# Antibody Fv variants against a Pseudomonadota tail terminator

Target, the tail terminator from Pseudomonadota (possibly one domain of it): MLELEPVLVQRLAALPAFTGWRISGGTDAANRTRVPGADVRMSGANGAAERRTVSQLQFVWTVGLVVSRGDNAAGELGAAMRAALGALHNWRPGNVAGQEWTELQFANVREAAFSESGLAGFEISFTTTTLVPGQT

Starting Fv, numbered sequentially along each chain: VH: EVQLVQSGAEVKKPGSSVKVSCKASGGTFSSYLYSWVRQAPGQGLEWMGGILPIIGEANYAQKFQGRVTITADESTSTAYMELSSLRSEDTAVYYCARGQQDDKFLLDSWGQGTLVTVSS VL: NFMLTQPHSVSESPGKTVTISCTRSSGSIGDRIIYWYQQRPGSAPTTVIYRNSKRASGVPDRFSGSIDSSSNSASLTISGLKTEDEADYYCQSPGDEFFSMVFGGGTKLTVL

Predicted structure:
Amino acid sequence: MLELEPVLVQRLAALPAFTGWRISGGTDAANRTRVPGADVRMSGANGAAERRTVSQLQFVWTVGLVVSRGDNAAGELGAAMRAALGALHNWRPGNVAGQEWTELQFANVREAAFSESGLAGFEISFTTTTLVPGQT
Amino acid sequence: EVQLVQSGAEVKKPGSSVKVSCKASGGTFSSYLYSWVRQAPGQGLEWMGGILPIIGEANYAQKFQGRVTITADESTSTAYMELSSLRSEDTAVYYCARGQQDDKFLLDSWGQGTLVTVSS
Amino acid sequence: NFMLTQPHSVSESPGKTVTISCTRSSGSIGDRIIYWYQQRPGSAPTTVIYRNSKRASGVPDRFSGSIDSSSNSASLTISGLKTEDEADYYCQSPGDEFFSMVFGGGTKLTVL
């Protein structure tokens, strides 16, 4: 299920707007202090089916964007947000390591909080669903 | 160091197709952006398209849309470019090039080039 | 996508300085990273400058890259010209679409 993480990381890395950005997954060992940066993580999951032994599982995948504060921050973040939305909303990952994923759906955007001063950012969350292979 | 080794030169007739291979050695094949760039005799570099195997997607320059197909085979670490409905102006050297892992648009490795000659 | 326009040719004497321009047709030059490649006859291109101004490994420090927002262009500058610098030079940038790349038309540098 977390095998979708490197796929998302690599998809963002192939966008022109992210050229020169650090792009990291939540389970990798990357140095996350470099900016500008994007951080991809699975941030939650919900079950959908009740009376069956297999579920549609809805996962929440979050793309955190961070830049240095300054005169260019709003422009840089805006371009990155548009690119991430364009690349991920309604995009179907398909089969990843034997798991079939539905189209990602935009869920929300929220301002990111940082303990370090001088940083600005947003988190963009998407939902996607997979079927856990069940009874045969 | 990574090497990109392309298939050999080809002579083709107008209206036919050509498929050029590009075998990559070294590194994880699927996480690199493989781009195809051609160069007609005495002319500049022209981007044709690219593929990122880990996401299973290719995209093409509008000029070649409908005539070019770019694919990748992870099991052989090989990218392919097929150009159909060949014309004499398709005579060129066809390069494969690989983006850097941390900067996919920096073409840091190039194949030796494949000359495709289209003549009647 | 936008276009990148380069002069067709430039020439200068050994020891002198030459600048090769790369002008963006639409949008701001600062919105994209610019790369520069050198190509010798019969060979594949090699990287000279990446990320606007950083020299690739093994490239002499007499090569430099810069961005000029007022002319909406990037520049490759070669000081202390040597006859071995005679080659074709291309600028390149990420395009507007997924994977897309834009090459300049190329500049033939002649060292007289």
């Amino acid at each position: 299920m977390l095998e979708l993480e490197p796929v998302l990381v690599q998809r963002l890395a192939a966008l022109p707007a992210f050229t020169g950005w650090r792009i990291s997954g939540g389970t990798d060992a990357a140095n996350r202090t470099r900016v500008p940066g994007a951080d991809v993580r699975m941030s939650g999951a919900n079950g959908a089916a009740e009376r069956r032994t297999v579920s549609q599982l809805q996962f929440v995948w979050t793309v955190g964007l961070v830049v240095s504060r300054g005169d260019n921050a709003a422009g840089e973040l805006g371009a990155a947000m548009r690119a991430a939305l364009g690349a991920l909303h309604n995009w179907r990952p398909g089969n990843v390591a034997g798991q079939e994923w539905t189209e990602l759906q935009f869920a929300n955007v929220r301002e990111a909080a940082f303990s370090e001063s001088g940083l600005a950012g947003f988190e963009i969350s998407f939902t996607t669903t997979t079927l856990v292979p069940g009874q045969t | 160091e990574v090497q990109l080794v392309q298939s050999g030169a080809e002579v083709k007739k107008p209206g036919s197709s050509v498929k050029v291979s590009c075998k990559a050695s070294g590194g994880t094949f699927s996480s690199y952006l493989y781009s195809w760039v051609r160069q007609a005799p005495g002319q500049g570099l022209e981007w044709m398209g690219g593929i990122l195997p880990i996401i299973g997607e290719a995209n093409y320059a509008q000029k070649f849309q409908g005539r070019v197909t770019i694919t990748a085979d992870e099991s052989t670490s090989t990218a392919y470019m097929e150009l159909s409905s060949l014309r004499s102006e398709d005579t060129a050297v066809y390069y494969c090039a690989r983006g850097q892992q941390d900067d996919k648009f920096l073409l840091d490795s190039w194949g030796q080039g494949t000359l495709v000659t289209v003549s009647s | 996508n936008f276009m990148l326009t380069q002069p067709h040719s430039v020439s200068e004497s050994p020891g002198k300085t030459v600048t090769i321009s790369c002008t963006r047709s639409s949008g701001s030059i600062g919105d994209r990273i610019i790369y520069w490649y050198q190509q010798r006859p019969g060979s594949a291109p090699t990287t000279v400058i990446y990320r606007n101004s950083k020299r690739a490994s093994g490239v002499p420090d007499r090569f430099s890259g810069s961005i000029d927002s007022s002319s909406n262009s990037a520049s490759l500058t070669i000081s202390g010209l040597k006859t071995e610098d005679e080659a074709d030079y291309y600028c390149q940038s990420p395009g507007d679409e997924f994977f897309s790349m834009v090459f300049g038309g190329g500049t033939k540098l002649t060292v007289l």

All structures and binding outcomes here are a model's predictions, not laboratory measurements.

1. The first mutant is VH I54V + VH K104D + VL R32Y. The starting Fv has no reliably placed interface, so the old contacts are unknown. The mutant ranks lower. Its placement is also uncertain, leaving no contacts to explain the drop.

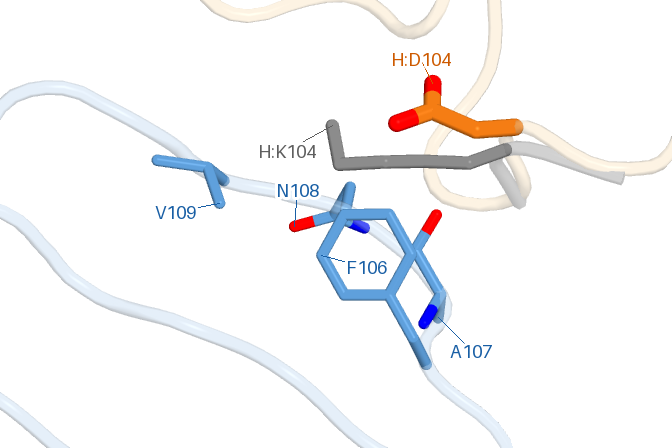
VH K104D near target F106, A107, N108 and V109, with the parent laid onto the mutant's pose (old side chain gray, new orange, target blue). Only one of the repeated predictions is pictured each time, with dashes for its possible hydrogen bonds; the description keeps to bonds found in a majority of the models.

2. VH F105I replaces a CDR-H3 ring, its partners unknown, with a branched aliphatic side chain. The swap is predicted to be harmful. Neither version docks convincingly, so the cause is unclear.

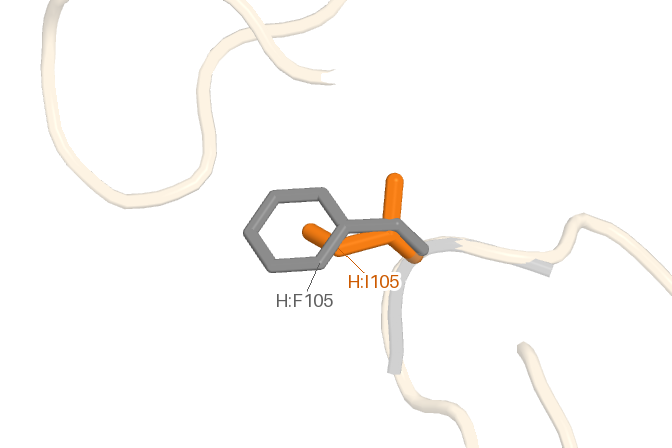
VH F105I, with the parent laid onto the mutant's pose and no target residue near enough to draw.

3. VL I33F + VL F98L adds a ring to CDR-L1 and removes one from CDR-L3, at positions with no established contacts. The modelled interaction gets much stronger, and this becomes the parent sequence. The Fv now has a defined site: VL F33 rests on target T19, and VL L98 on target A14 and L15. Better nonpolar packing is a plausible reason, though neither swap is tested alone.

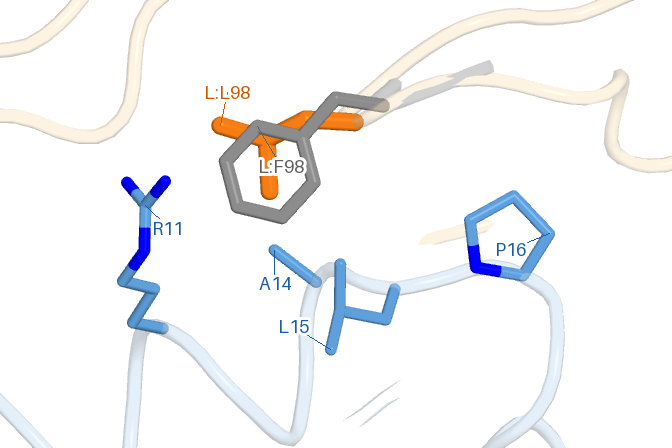
VL F98L beside target R11, A14, L15 and P16.

4. Next comes VH K104W + VL F33Q + VL R51N. VH K104 hydrogen-bonds to target Q10 and lies against A13 and A14, while VL F33 covers target T19 and VL R51 grazes target G20. By the model, the mutant is far less likely to bind. It has no dependable placement. Tryptophan may be too bulky for the lysine's space, and glutamine may pack less well than the ring.

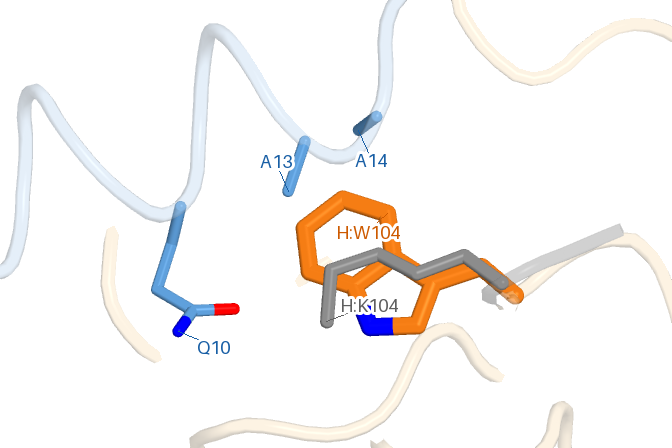
VH K104W laid onto the parent's pose, with target Q10, A13 and A14.

5. VH Q101K puts a positive charge on a CDR-H3 residue that only brushes target Q10. The mutant is a poorer predicted binder. The lysine finds no lasting partner, although losing so faint a contact hardly explains the result.

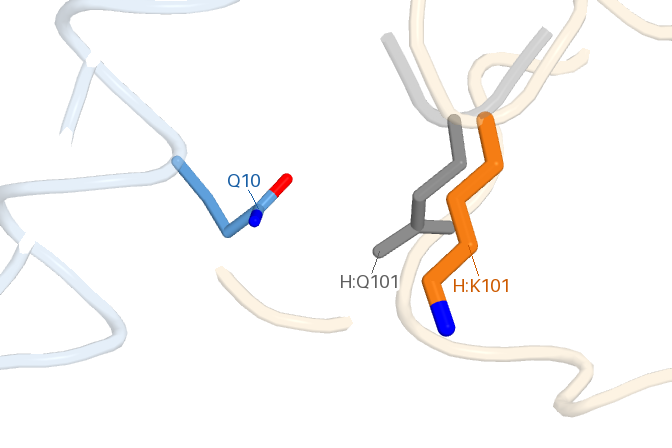
VH Q101K near target Q10.

6. VH E57Y + VH K104V + VL F33I replaces a glutamate salt-bridged to target R11, the lysine on target Q10, A13 and A14, and the ring on target T19. The mutant ranks lower. It docks differently: VH V104 meets target F106, A107 and N108, with a backbone hydrogen bond to A107. VL I33 skims target Q58 and T127, and VH Y57 holds nothing steadily. Removing two polar anchors together probably disfavors the earlier site.

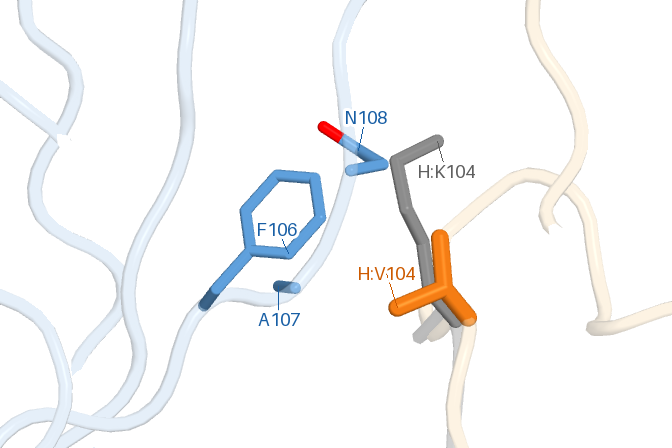
VH K104V with target F106, A107 and N108, the parent laid onto the mutant's pose.

7. In VH I54L + VH K104M + VL L98M, both old VH residues touch target Q10, and the VL leucine touches target A14 and L15. The modelled interaction gets much weaker, and the Fv no longer settles on a site. Methionine has much of lysine's reach but cannot donate its hydrogen bond, which may matter alongside the two changes in shape.

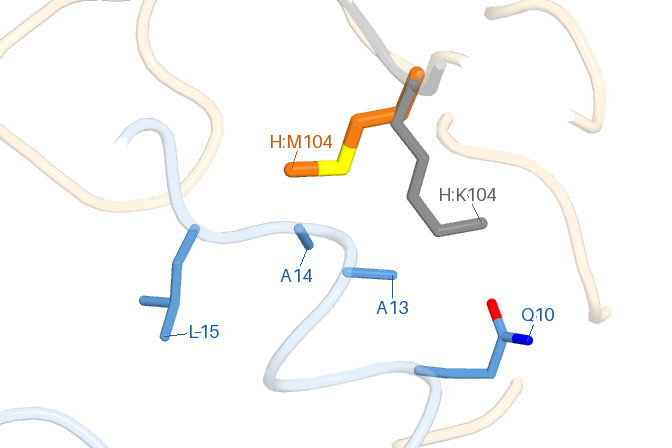
VH K104M laid onto the parent's pose, with target Q10, A13, A14 and L15.

8. VH L52V shortens a CDR-H2 side chain that presses on target Q10. The swap is predicted to be helpful and enters the parent sequence. The valine only grazes target Q10 and A14, but VH S31 now reaches target Q10 and VH I54 reaches target P6, while VH I55 loses target V7. The smaller residue seems to let its neighbors settle against the helix.

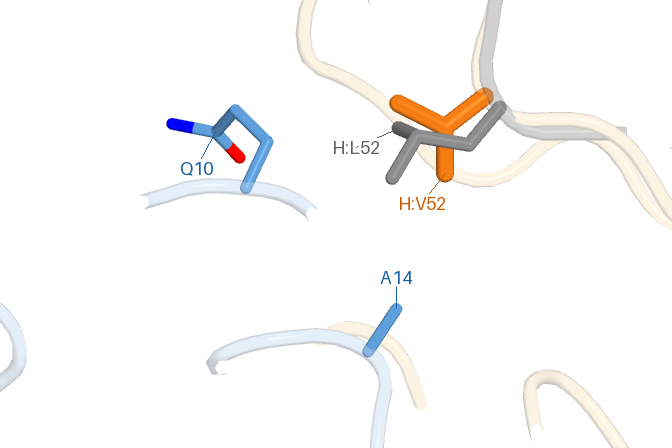
VH L52V beside target Q10 and A14.

9. VH I54V + VL R32Y trims the isoleucine spanning target P6 and Q10 and replaces the arginine lying on target P16. The result is a poorer predicted binder. VL Y32 still meets target P16, but VH V54 keeps only target Q10. VH D102 gains a backbone hydrogen bond to target G20, and VH D103 and VL R51 gain target T19. Meanwhile VH F105 loses target L15, and VL L98 loses target R11 and A14. Extra contact with the target's loop apparently fails to repay the losses around its helix.

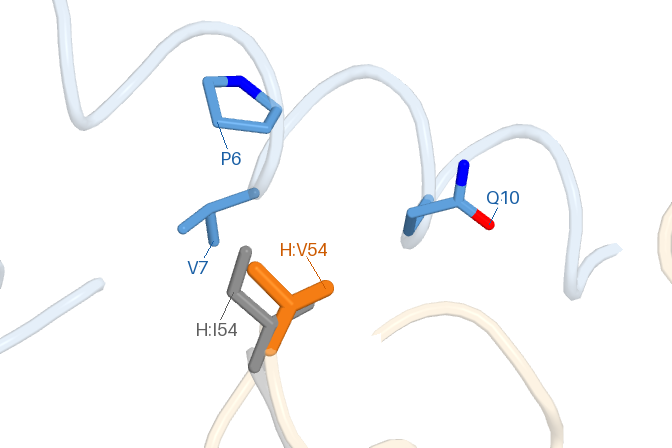
VH I54V with target P6, V7 and Q10.

10. VH E57W + VL P94L alters the glutamate that pairs with target R11 and hydrogen-bonds to target W91, along with a proline against target P16. The mutant ranks far lower. The Fv relocates, with VH W57 on target R82 and L85 and VL L94 just reaching target Q105. Losing the charge pair, or proline's restraint on CDR-L3, could be responsible.

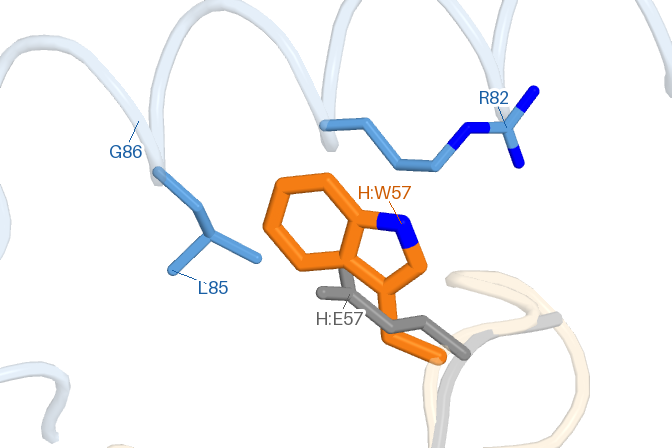
VH E57W near target R82, L85 and G86, the parent laid onto the mutant's pose.

11. VL F33M exchanges the ring on target T19 for a flexible nonpolar chain. The modelled interaction gets weaker. Methionine touches the same residue, so the difference may lie in the broad, rigid face that phenylalanine offers.

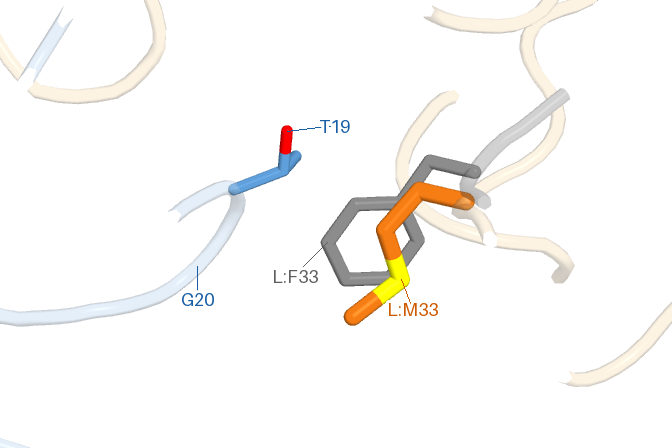
VL F33M beside target T19 and G20.

12. VH F105T + VH D108Y + VL R32Y changes, respectively, a ring across target A14, L15 and P16, an aspartate with no stable target contact, and the arginine on target P16. The combination is predicted to be very harmful. No trustworthy pose remains. Small, polar threonine probably cannot cover that nonpolar patch, though VL R32Y, also present in mutants 1 and 9, may contribute.

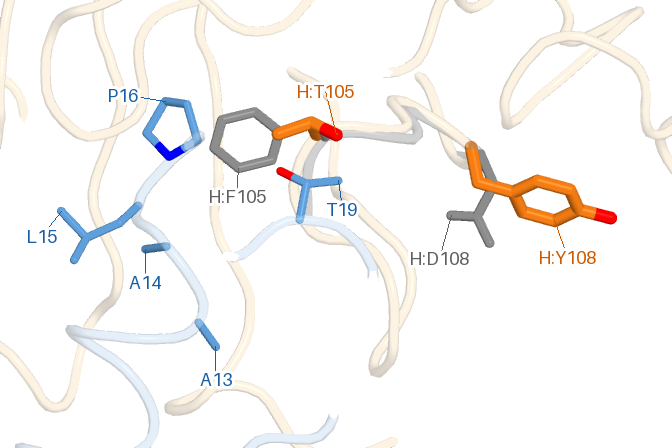
VH F105T + VH D108Y laid onto the parent's pose, with target A13, A14, L15, P16 and T19.

13. The next mutant is VH I54L + VL R32I + VL L98Y. VH I54 contacts target P6 and Q10, VL R32 target P16, and VL L98 target R11, A14 and L15. Binding becomes far less likely, by the model, and the placement is uncertain. A buried tyrosine hydroxyl or altered branching at the other positions could spoil the fit, but the effects cannot be separated.

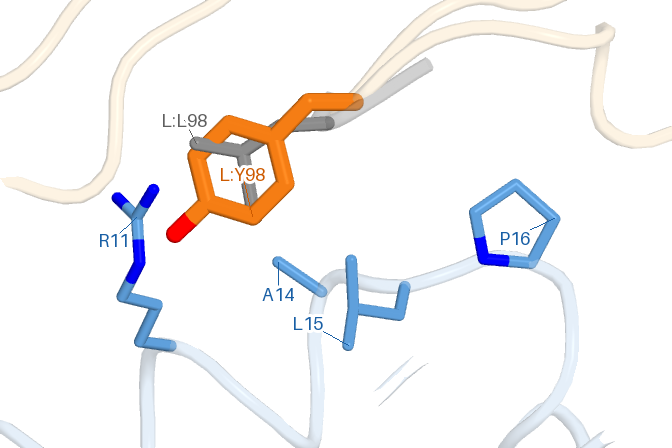
VL L98Y with target R11, A14, L15 and P16.

14. VH I55D + VH F105V + VL F99Y replaces the isoleucine on target Q10 and R11, the ring across target A14 to P16, and a residue that both packs against target A14 and hydrogen-bonds to its backbone. This is a much poorer predicted binder, without a clear docking position. Both VH swaps remove nonpolar surface, a likely cost that an acid near target R11 does not appear to offset.

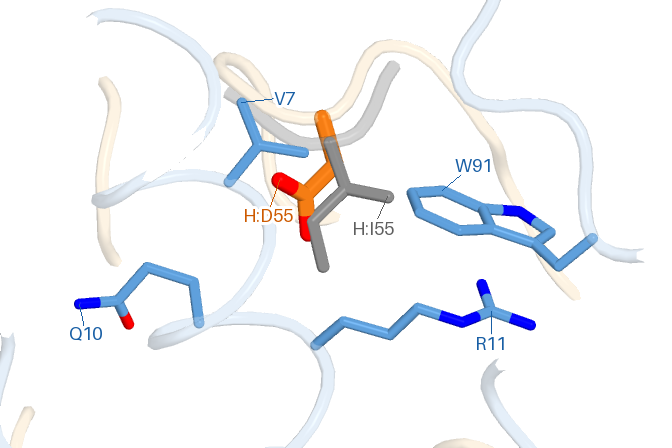
VH I55D laid onto the parent's pose, with target V7, Q10, R11 and W91.

15. In VH S31T + VL L98F + VL F99L, the old serine touches target Q10, the leucine target R11, A14 and L15, and the phenylalanine target A14. The mutant ranks higher and becomes the parent sequence. VH T31 and VL F98 keep the same partners, while VL L99 retains only the backbone hydrogen bond to target A14. Moving the ring one position, or adding threonine's methyl, may tighten the fit, though the contacts do not show why. VL F98 is the starting residue, which hints that VL I33F matters more in mutant 3.

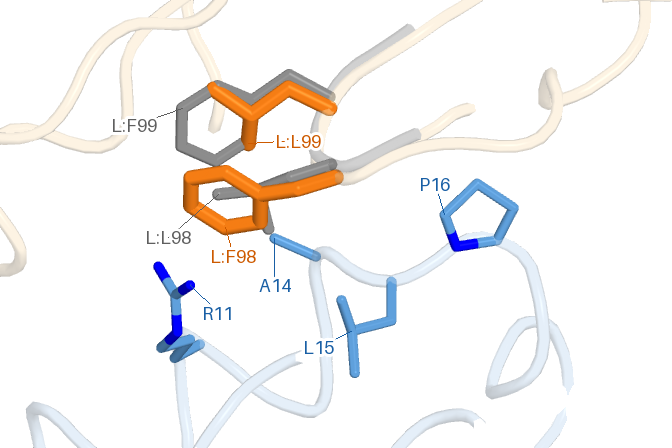
VL L98F + VL F99L beside target R11, A14, L15 and P16.

16. VL L99I moves the branch point of a residue whose backbone bonds to target A14. The swap is predicted to be harmless, ranking about level, and the parent sequence keeps leucine. The hydrogen bond persists, as expected for a contact that does not use the side chain.

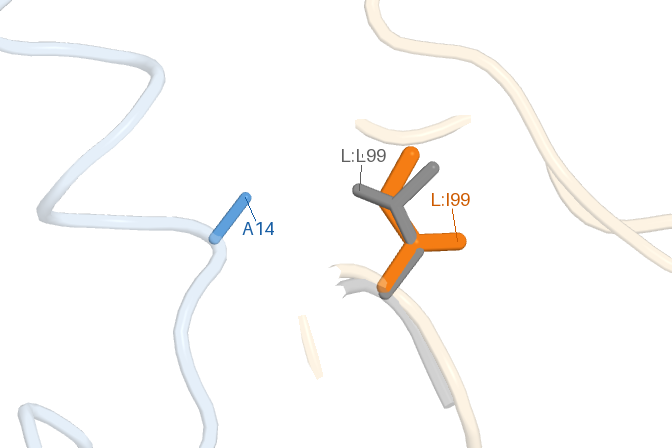
VL L99I beside target A14.

17. VH E57K + VL R32S + VL G95K reverses the charge facing target R11 and W91, shortens the arginine on target P16, and enlarges a glycine that grazes the same proline. The modelled interaction gets far weaker. VH K57 and VL S32 make no lasting contact, and VL K95 only brushes target P16. VL R51 gains target T19, but VH F105 and VL F98 lose target L15, and VL L99 loses its backbone bond. Repulsion from target R11 is a likely contributor.

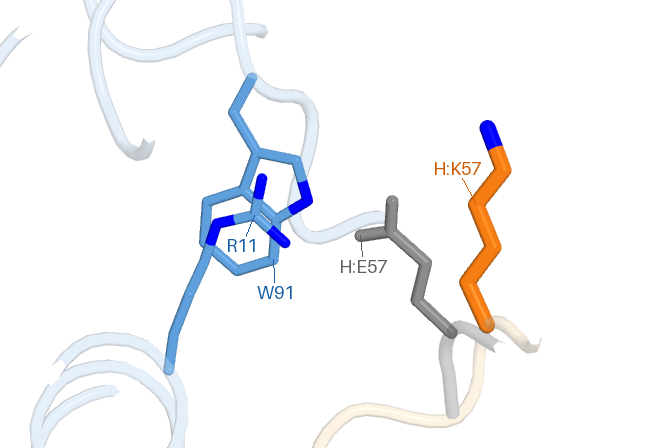
VH E57K near target R11 and W91.

The best design is mutant 15, which ranks far above the start and differs from it by VH S31T + VH L52V + VL I33F + VL F99L.

Its sequence: VH: EVQLVQSGAEVKKPGSSVKVSCKASGGTFSTYLYSWVRQAPGQGLEWMGGIVPIIGEANYAQKFQGRVTITADESTSTAYMELSSLRSEDTAVYYCARGQQDDKFLLDSWGQGTLVTVSS VL: NFMLTQPHSVSESPGKTVTISCTRSSGSIGDRFIYWYQQRPGSAPTTVIYRNSKRASGVPDRFSGSIDSSSNSASLTISGLKTEDEADYYCQSPGDEFLSMVFGGGTKLTVL

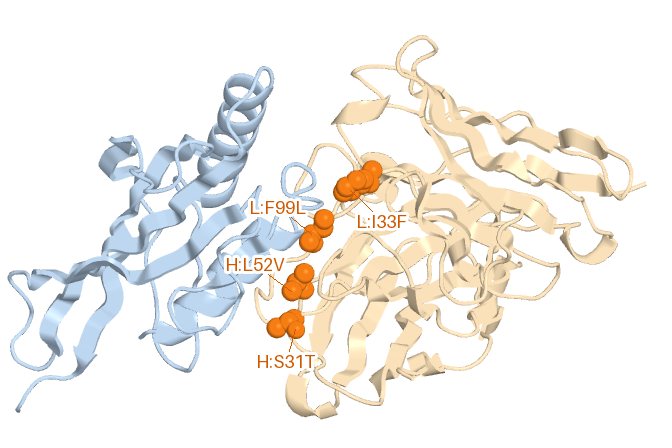
The whole final complex, with the target pale blue, the binder pale orange and side chains that differ from the start as orange spheres.

The predictions favor a binder that covers the target's helix from P6 to A14 and the following loop through G20. On the helix, they favor an acid at VH 57 for target R11 and nearby W91, and lysine at VH 104 for target Q10. Isoleucines at VH 54 and VH 55 and threonine at VH 31 supply packing, while valine is preferred to leucine at VH 52. Toward the loop, they favor phenylalanines at VH 105 and VL 98 over target A14 and L15, although leucine also serves at VL 98. A further ring at VL 33 covers target T19, and VL R32 and VL P94 meet target P16. VL 99 bonds through its backbone and accepts leucine or isoleucine.

The predictions disfavor mutants that remove the charges at VH 57 or VH 104, give up the rings at VH 105 or VL 33, or put lysine at VH 101. Single swaps support the preferences at VH 52, VH 101, VH 105 and VL 33, and the tolerance at VL 99. The rest are inferred from contacts and combined swaps, and are less certain.